The target is a DNA primase/polymerase bifunctional N-terminal domain-containing protein from Streptomyces.

Target sequence: MSPVPLAAARSADGSDWVPHHGTHRVTKVGVWWDIVRVSGELGIAALQALRQRTECPIGPVAADPDGFGGPRLYFFVPPGTADHWDVFGTTALGPAFYVVVPDAACVQPPGPHWAVSPDAGRILTCPRALREAVKAAMRFP

Starting antibody Fv, numbered sequentially along each chain: VH: QVQLKQSGPGLVQPGGSLSITCTVSGFSLTNAAIHWVRQSPGKGLEWLGVIYTAGSTKYNTPFTSRLSINKDNSKSQVFFKMNSLQSNDTAIYYCARSPLYFENIFDYWGQGTLVTVSA VL: DIQMTQSPVILSVSPGERVSFSCRASQSVINQLHWYQQRTNGSPRLLIKYIKYLESGIPSRFSGSGSGTDFTLSINSVESEDIADYYCQQSESSPATFGAGTKLELK

Predicted structure:
Amino acid sequence: MSPVPLAAARSADGSDWVPHHGTHRVTKVGVWWDIVRVSGELGIAALQALRQRTECPIGPVAADPDGFGGPRLYFFVPPGTADHWDVFGTTALGPAFYVVVPDAACVQPPGPHWAVSPDAGRILTCPRALREAVKAAMRFP
Amino acid sequence: QVQLKQSGPGLVQPGGSLSITCTVSGFSLTNAAIHWVRQSPGKGLEWLGVIYTAGSTKYNTPFTSRLSINKDNSKSQVFFKMNSLQSNDTAIYYCARSPLYFENIFDYWGQGTLVTVSA
Amino acid sequence: DIQMTQSPVILSVSPGERVSFSCRASQSVINQLHWYQQRTNGSPRLLIKYIKYLESGIPSRFSGSGSGTDFTLSINSVESEDIADYYCQQSESSPATFGAGTKLELK
């Protein structure tokens, strides 16, 4: 359905939201993506459920390892997702918010890092797939 | 049927140590985190710390040097230990359950343990 | 730490009246706001999670609303069993913090 996002491949004609110079970037939500934050064990289980889906690519997932209740995972989803997101126990972030986007080189603790790094096409996670993965994770604790 | 039962009240001298055992039933400690919260007239309800399902802990900053939380999953027991108590540590101490997937909400509480630190 | 401010300190009402409890956070807690009831000599009891979702077994006369920093717990027709202290709690940032509570009493 959607064309492959080519922001990185076409950086000359648009901005790239992934920082590359050793510092994280505080970035406004709603411009390139919305965020679904899933915390603790649920976030980890939802990511594992997404990885088992062979027909859906996984978009970027950032982690804050120091979240209250354990790691908080930040799933990067299409803009507008927050307007229609209704899965309690998760937090949808839209344009009123800012998030820390990890530097591309940060792929492990300590601090904010990529659990799933952005690919060259900057593909984002489908909201329906994420919703199903979270619900599946809740059924099998 | 979910229950958290705490060991009984304590009288502690200044500088002494407090130990409370929270025994749970109706769920497994592998499926829920156990938090500790105290309630005093001066500070009301105050979060102290947590032991997560895998055994890692997090403590509220003022308590990091004197608080230890441990558990034994096979005995369904969580152990709370606090050292160097002073009179302002007089409070009711609660253990409370946080369900695996709903971080830091406390859906079931123990009956509370009154701890008095003599002046 | 996020400070949670509840008002008023005491609510005095007649049975059957509607009552509302106010809770304000010193910074946004997004949707991470929960309500507890504590009867005399009892432990806290979870009433509402995530602003508006009633815990199992809680009567439908209880409801919650709000967002960000301003939150409201409501009882649409107070019954004698509702006499208790009511606390809000945020779970957005460590440490978890509670309001000082609002006491509900009958006239």

All structures and binding effects described here are predicted by computation, not measured.

Q: What does VL Y50->L do in the first trial?

A: It ranks lower than the starting design, which remains the reference, meaning the best design so far. Tyrosine lies against target loop residues F88 and G89, while leucine reaches only F88, suggesting that the broad ring covers this loop better. VH L100 also loses target P141, and VH E103 loses its salt bridge to target R72 while settling against G69.

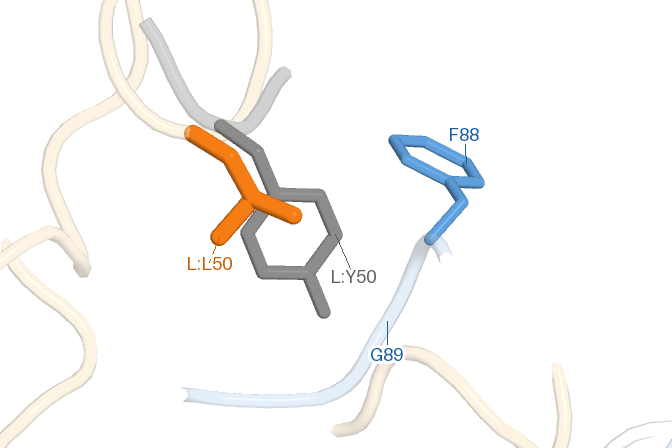
VL Y50->L, with the old side chain gray, the new one orange and target F88 and G89 blue. Throughout, dashed lines are the polar contacts of just the one model drawn; the description keeps to bonds found in a majority of the models.

Q: How does VH F102->S fare?

A: Predicted binding is essentially unchanged, and the reference stays. Serine gives up the ring's packing against target F88, G89 and M138, and the salt bridge from VH E103 disappears. A new hydrogen bond from VH T53 to target E41 may partly compensate.

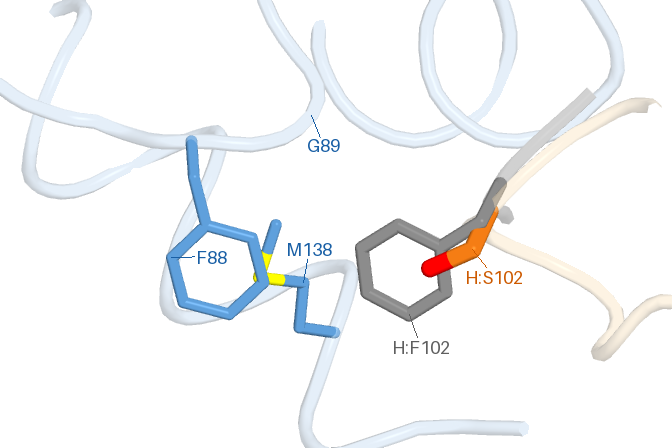
VH F102->S beside target F88, G89 and M138.

Q: What about VH L100->R and Y101->V with VL E92->Y and A96->Y?

A: The combination ranks far lower, with no reliable binding pose. In the reference, VH L100 and Y101 rest on the target around E41 and P141, VL E92 pairs with target R37 and R72, and VL A96 touches target F68. Disturbing all these areas may be too much, but no single swap can be blamed.

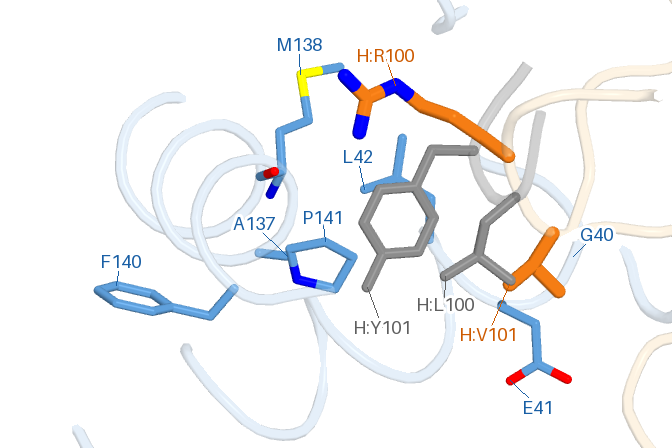
VH Y101->V and L100->R, laid onto the reference pose, near target E41, L42, M138 and P141.

Q: What follows from VH P99->T and E103->N with VL E55->D and S94->N?

A: The modelled interaction gets weaker. VH 103 trades its contacts with target S39 and R72 for packing and a backbone hydrogen bond at G69, and VH L100 loses target P141. VL 94 still touches target F68, while VH 99 and VL 55 make no lasting contact before or after. The individual effects cannot be separated.

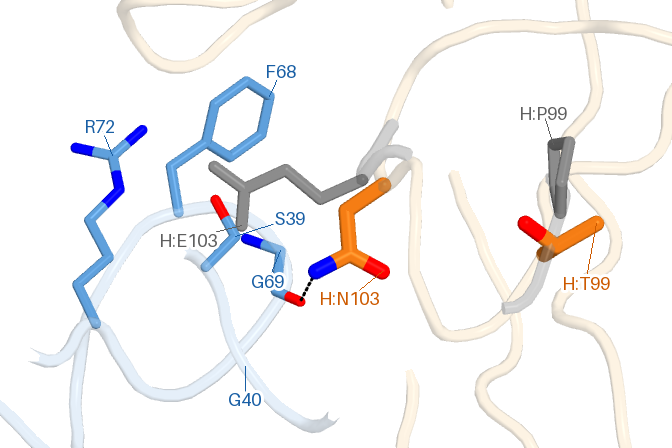
VH E103->N and P99->T near target S39, G69 and R72.

Q: What happens with VH S98->A?

A: It is predicted to improve binding and enters the reference. Contacts do not explain this, since neither side chain steadily touches the target. Alanine may help shape CDR-H3. VH E103 loses its packing on target S39 and its salt bridge to R72, so that bridge appears dispensable.

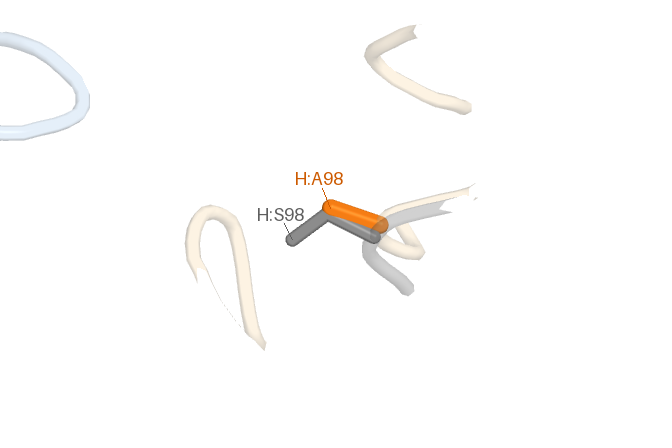
VH S98->A, with no target residue close enough to draw.

Q: And VL I30->L?

A: This ranks higher and is carried forward. Both side chains in this CDR-L1 position pack against target T91, L93 and F97, but leucine branches farther from the backbone and may fit this largely nonpolar patch better. Elsewhere, VH Y101 gains target A45 and VH F102 loses target G89.

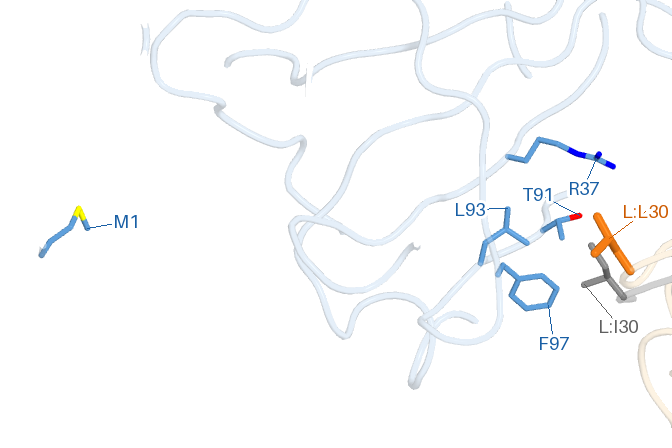
VL I30->L against target T91, L93 and F97.

Q: What is the effect of VL S91->M?

A: Predicted binding is greatly reduced. Serine only grazes target F68 and R72, and methionine only grazes G69 and R72. Although VH F102 regains target G89, both VH N104 and VL A96 lose hold of target F68. The longer side chain probably crowds the space that receives this ring.

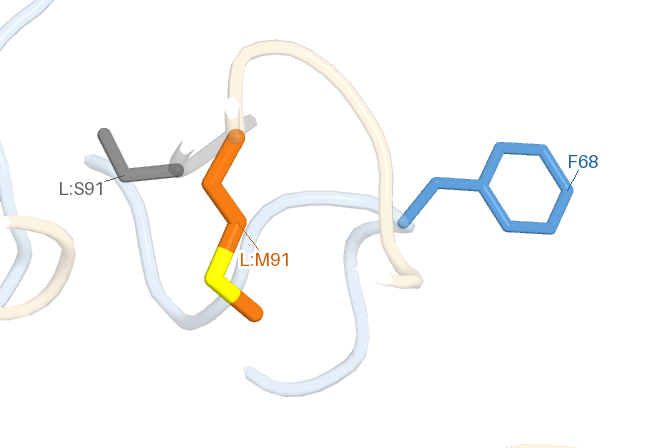
VL S91->M beside target F68.

Q: How do VH Y52->G and N104->V fare with VL N31->L and S93->K?

A: They rank far lower, and no dependable pose emerges. The asparagines supply hydrogen bonds that nonpolar side chains cannot: VH N104 to the target's F68 backbone, and VL N31 to its T90 backbone and T91. Glycine also removes the ring lying on target G69, whereas VL S93 only brushes target F68. Several losses could contribute.

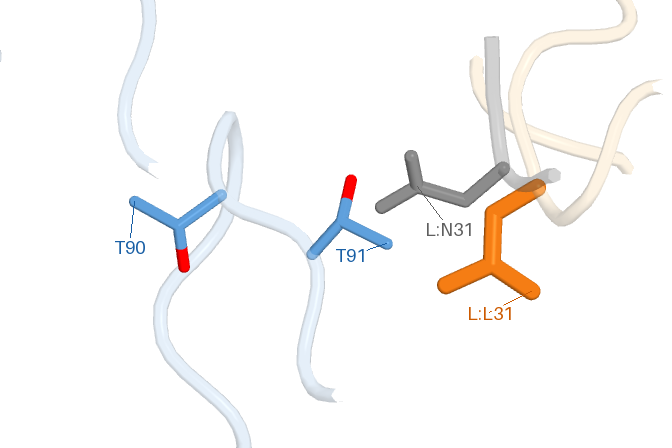
VL N31->L beside target T90 and T91.

Q: What comes of VH Y101->R, E103->N and N104->G with VL A96->G?

A: The modelled interaction gets much weaker, and the pose shifts. VH Y101 spreads over target E41, L42, A45, A137, M138 and P141, whereas arginine merely skims L42 and M138. Both glycines barely reach target F68, and VH 103 moves its hydrogen bond from the target's E41 backbone to that of G69. New contacts from VH T53 and F106 evidently do not offset the combined losses.

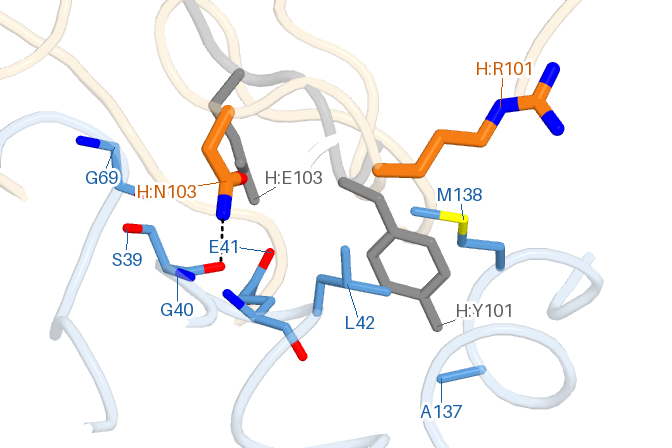
VH Y101->R and E103->N near target E41, L42, G69 and M138.

Q: What does VH E103->Y do?

A: It is predicted to impair binding. Glutamate hydrogen-bonds to the target's E41 backbone, while tyrosine bonds to E41 and packs on E41 and G69. The ring seems to displace its neighbors: VH Y52 leaves target G69, VH L100 leaves target E41, and VH N104 loses its bond to target F68, despite fresh contacts around that loop.

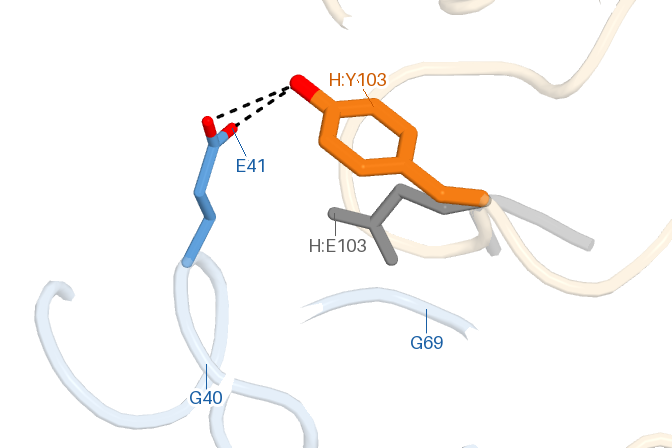
VH E103->Y near target E41 and G69.

Q: How does VL Y53->E turn out?

A: It ranks far lower, without a trustworthy pose. In the reference, tyrosine packs on target F88 and hydrogen-bonds to target D86. Glutamate removes the ring and would put a negative charge near that aspartate, plausibly spoiling both interactions.

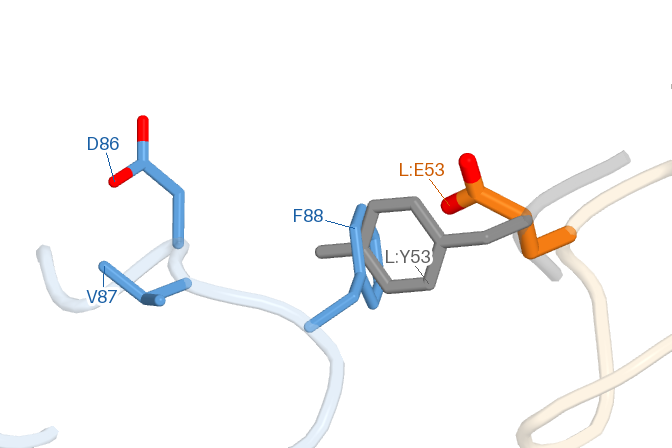
VL Y53->E beside target D86 and F88.

Q: What about VH E103->D with VL L30->D, Y50->F and S91->N?

A: Predicted binding is sharply reduced, and the pose is uncertain. Aspartate at VL 30 would bring charge to the target's L93 and F97 patch, and asparagine at VL 91 adds bulk near target F68. VH 103 is also shortened and VL 50 loses its hydroxyl, so the cause remains unresolved.

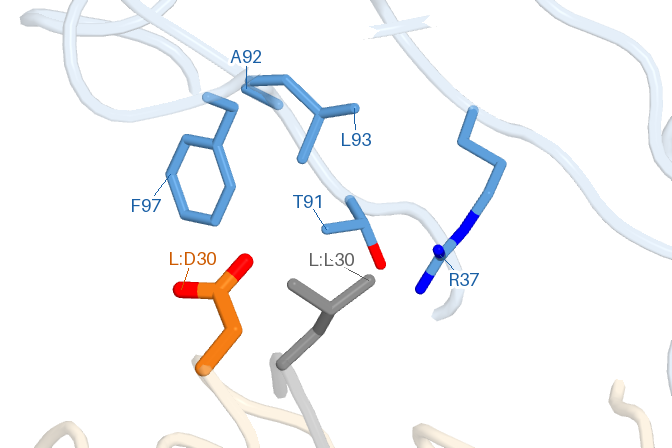
VL L30->D near target T91, L93 and F97.

Q: What happens with VL Y50->R?

A: The design ranks far lower and finds no convincing pose. A long, charged side chain is probably a poor substitute for a ring lying on the uncharged surface of target F88 and G89.

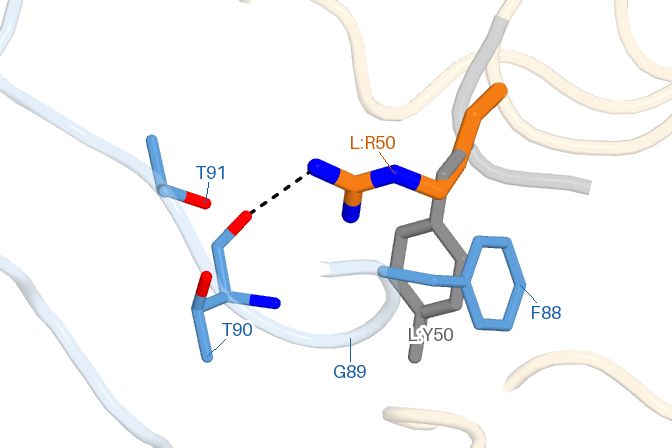
VL Y50->R near target F88, G89, T90 and T91.

Q: And VL Y50->N?

A: The modelled interaction gets weaker. Like leucine, asparagine keeps target F88 but loses G89. No other contacts change, which supports the idea that covering this loop matters.

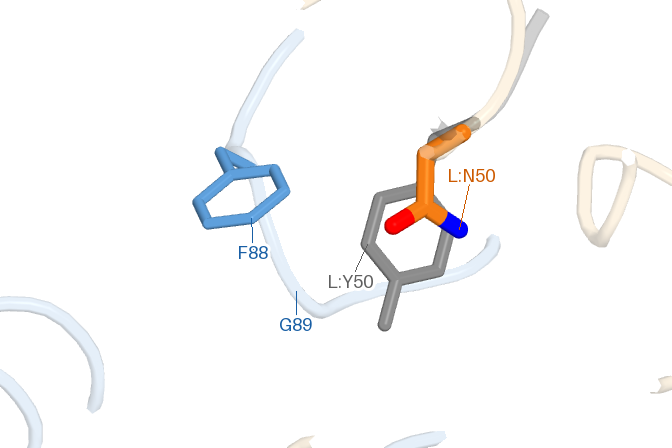
VL Y50->N beside target F88 and G89.

Q: What is the result of VH L100->F?

A: It is predicted to impair binding severely. Leucine packs on target E41, while phenylalanine contacts P141 instead, and neighboring VH Y101 loses target A45. The rigid ring may unseat the tip of CDR-H3, though these modest changes hardly explain so large a drop.

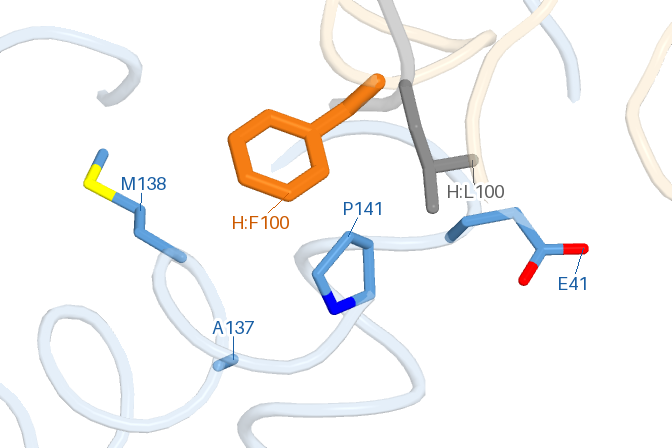
VH L100->F near target E41, M138 and P141.

Q: How do VH A54->T and E103->Q fare with VL Y50->L and E55->D?

A: Together they rank higher, and all four enter the reference. VH 54 and VL 55 stay without steady contacts, and glutamine at VH 103 only grazes target E41 and G69, giving up the backbone bond to E41. VL L50 again misses target G89, but VH F102 now covers it, and VH Y101 gains a hydrogen bond to the target's A137 backbone. That may explain why leucine is tolerated here, as may removing a negative charge near target E41, but no swap can take the credit alone.

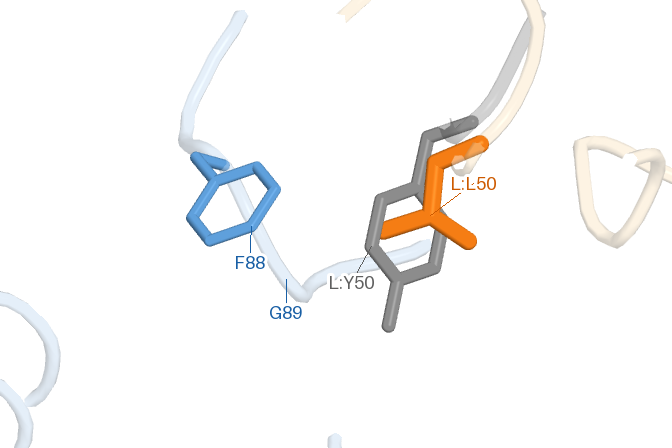
VL Y50->L beside target F88 and G89.

Q: What do VH Y52->G, K58->Q and F102->L do with VL S94->L?

A: They rank far lower, with no credible pose. The swaps remove the rings that contact target G69 (VH Y52) and target F88, G89 and M138 (VH F102). They also alter VL S94, which packs on target F68, and VH K58, which just brushes it. Both trials containing VH Y52->G lose the pose, but neither isolates it.

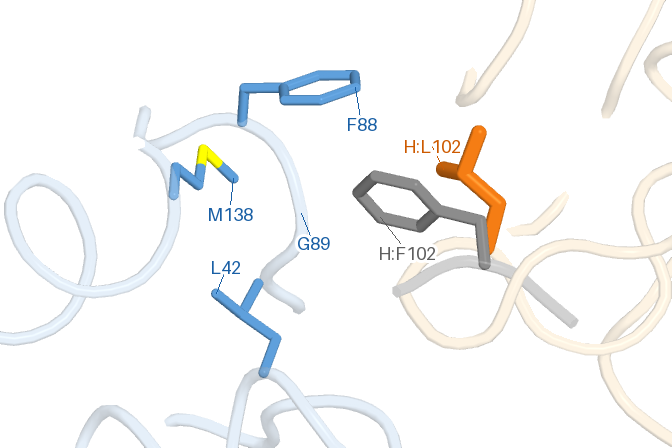
VH F102->L near target F88, G89 and M138.

Q: Which design is best overall?

A: The one carrying VH A54->T, S98->A and E103->Q with VL I30->L, Y50->L and E55->D. It ranks far higher than the start, and its interface is predicted with confidence.

Final sequence: VH: QVQLKQSGPGLVQPGGSLSITCTVSGFSLTNAAIHWVRQSPGKGLEWLGVIYTTGSTKYNTPFTSRLSINKDNSKSQVFFKMNSLQSNDTAIYYCARAPLYFQNIFDYWGQGTLVTVSA VL: DIQMTQSPVILSVSPGERVSFSCRASQSVLNQLHWYQQRTNGSPRLLIKLIKYLDSGIPSRFSGSGSGTDFTLSINSVESEDIADYYCQQSESSPATFGAGTKLELK

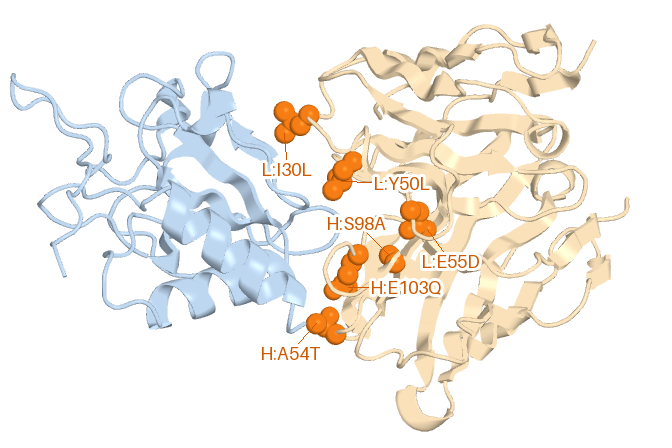
The whole final complex, with the target pale blue, the binder pale orange and the changed side chains as orange spheres.

Q: What does this target want from a binder?

A: The predictions favor a snug seat for target F68, formed by VH W47 and N104 with VL S94 and A96, with VH Y52 on neighboring G69 and a small residue at VL 91. They favor leucine at VL 30 against target T91, L93 and F97, and tyrosine at VL 53 against target F88 and D86, with VL K52 also pairing with D86.

The best model keeps VH L100 and Y101 on the target's helical patch around E41, L42 and M138, VL N31 hydrogen-bonded to target T90 and T91, and VL E92 paired with target R37 and R72. The last three of these binder residues are only swapped in groups, so their individual worth is less certain. Alanine is favored at VH 98, while VH 103 needs no charge. VL 50 prefers tyrosine among single swaps, although leucine works in the final combination.

The predictions argue against extra bulk at VL 91, aromatic rings at VH 100 or 103, arginine at VL 50 and a negative charge at VL 53.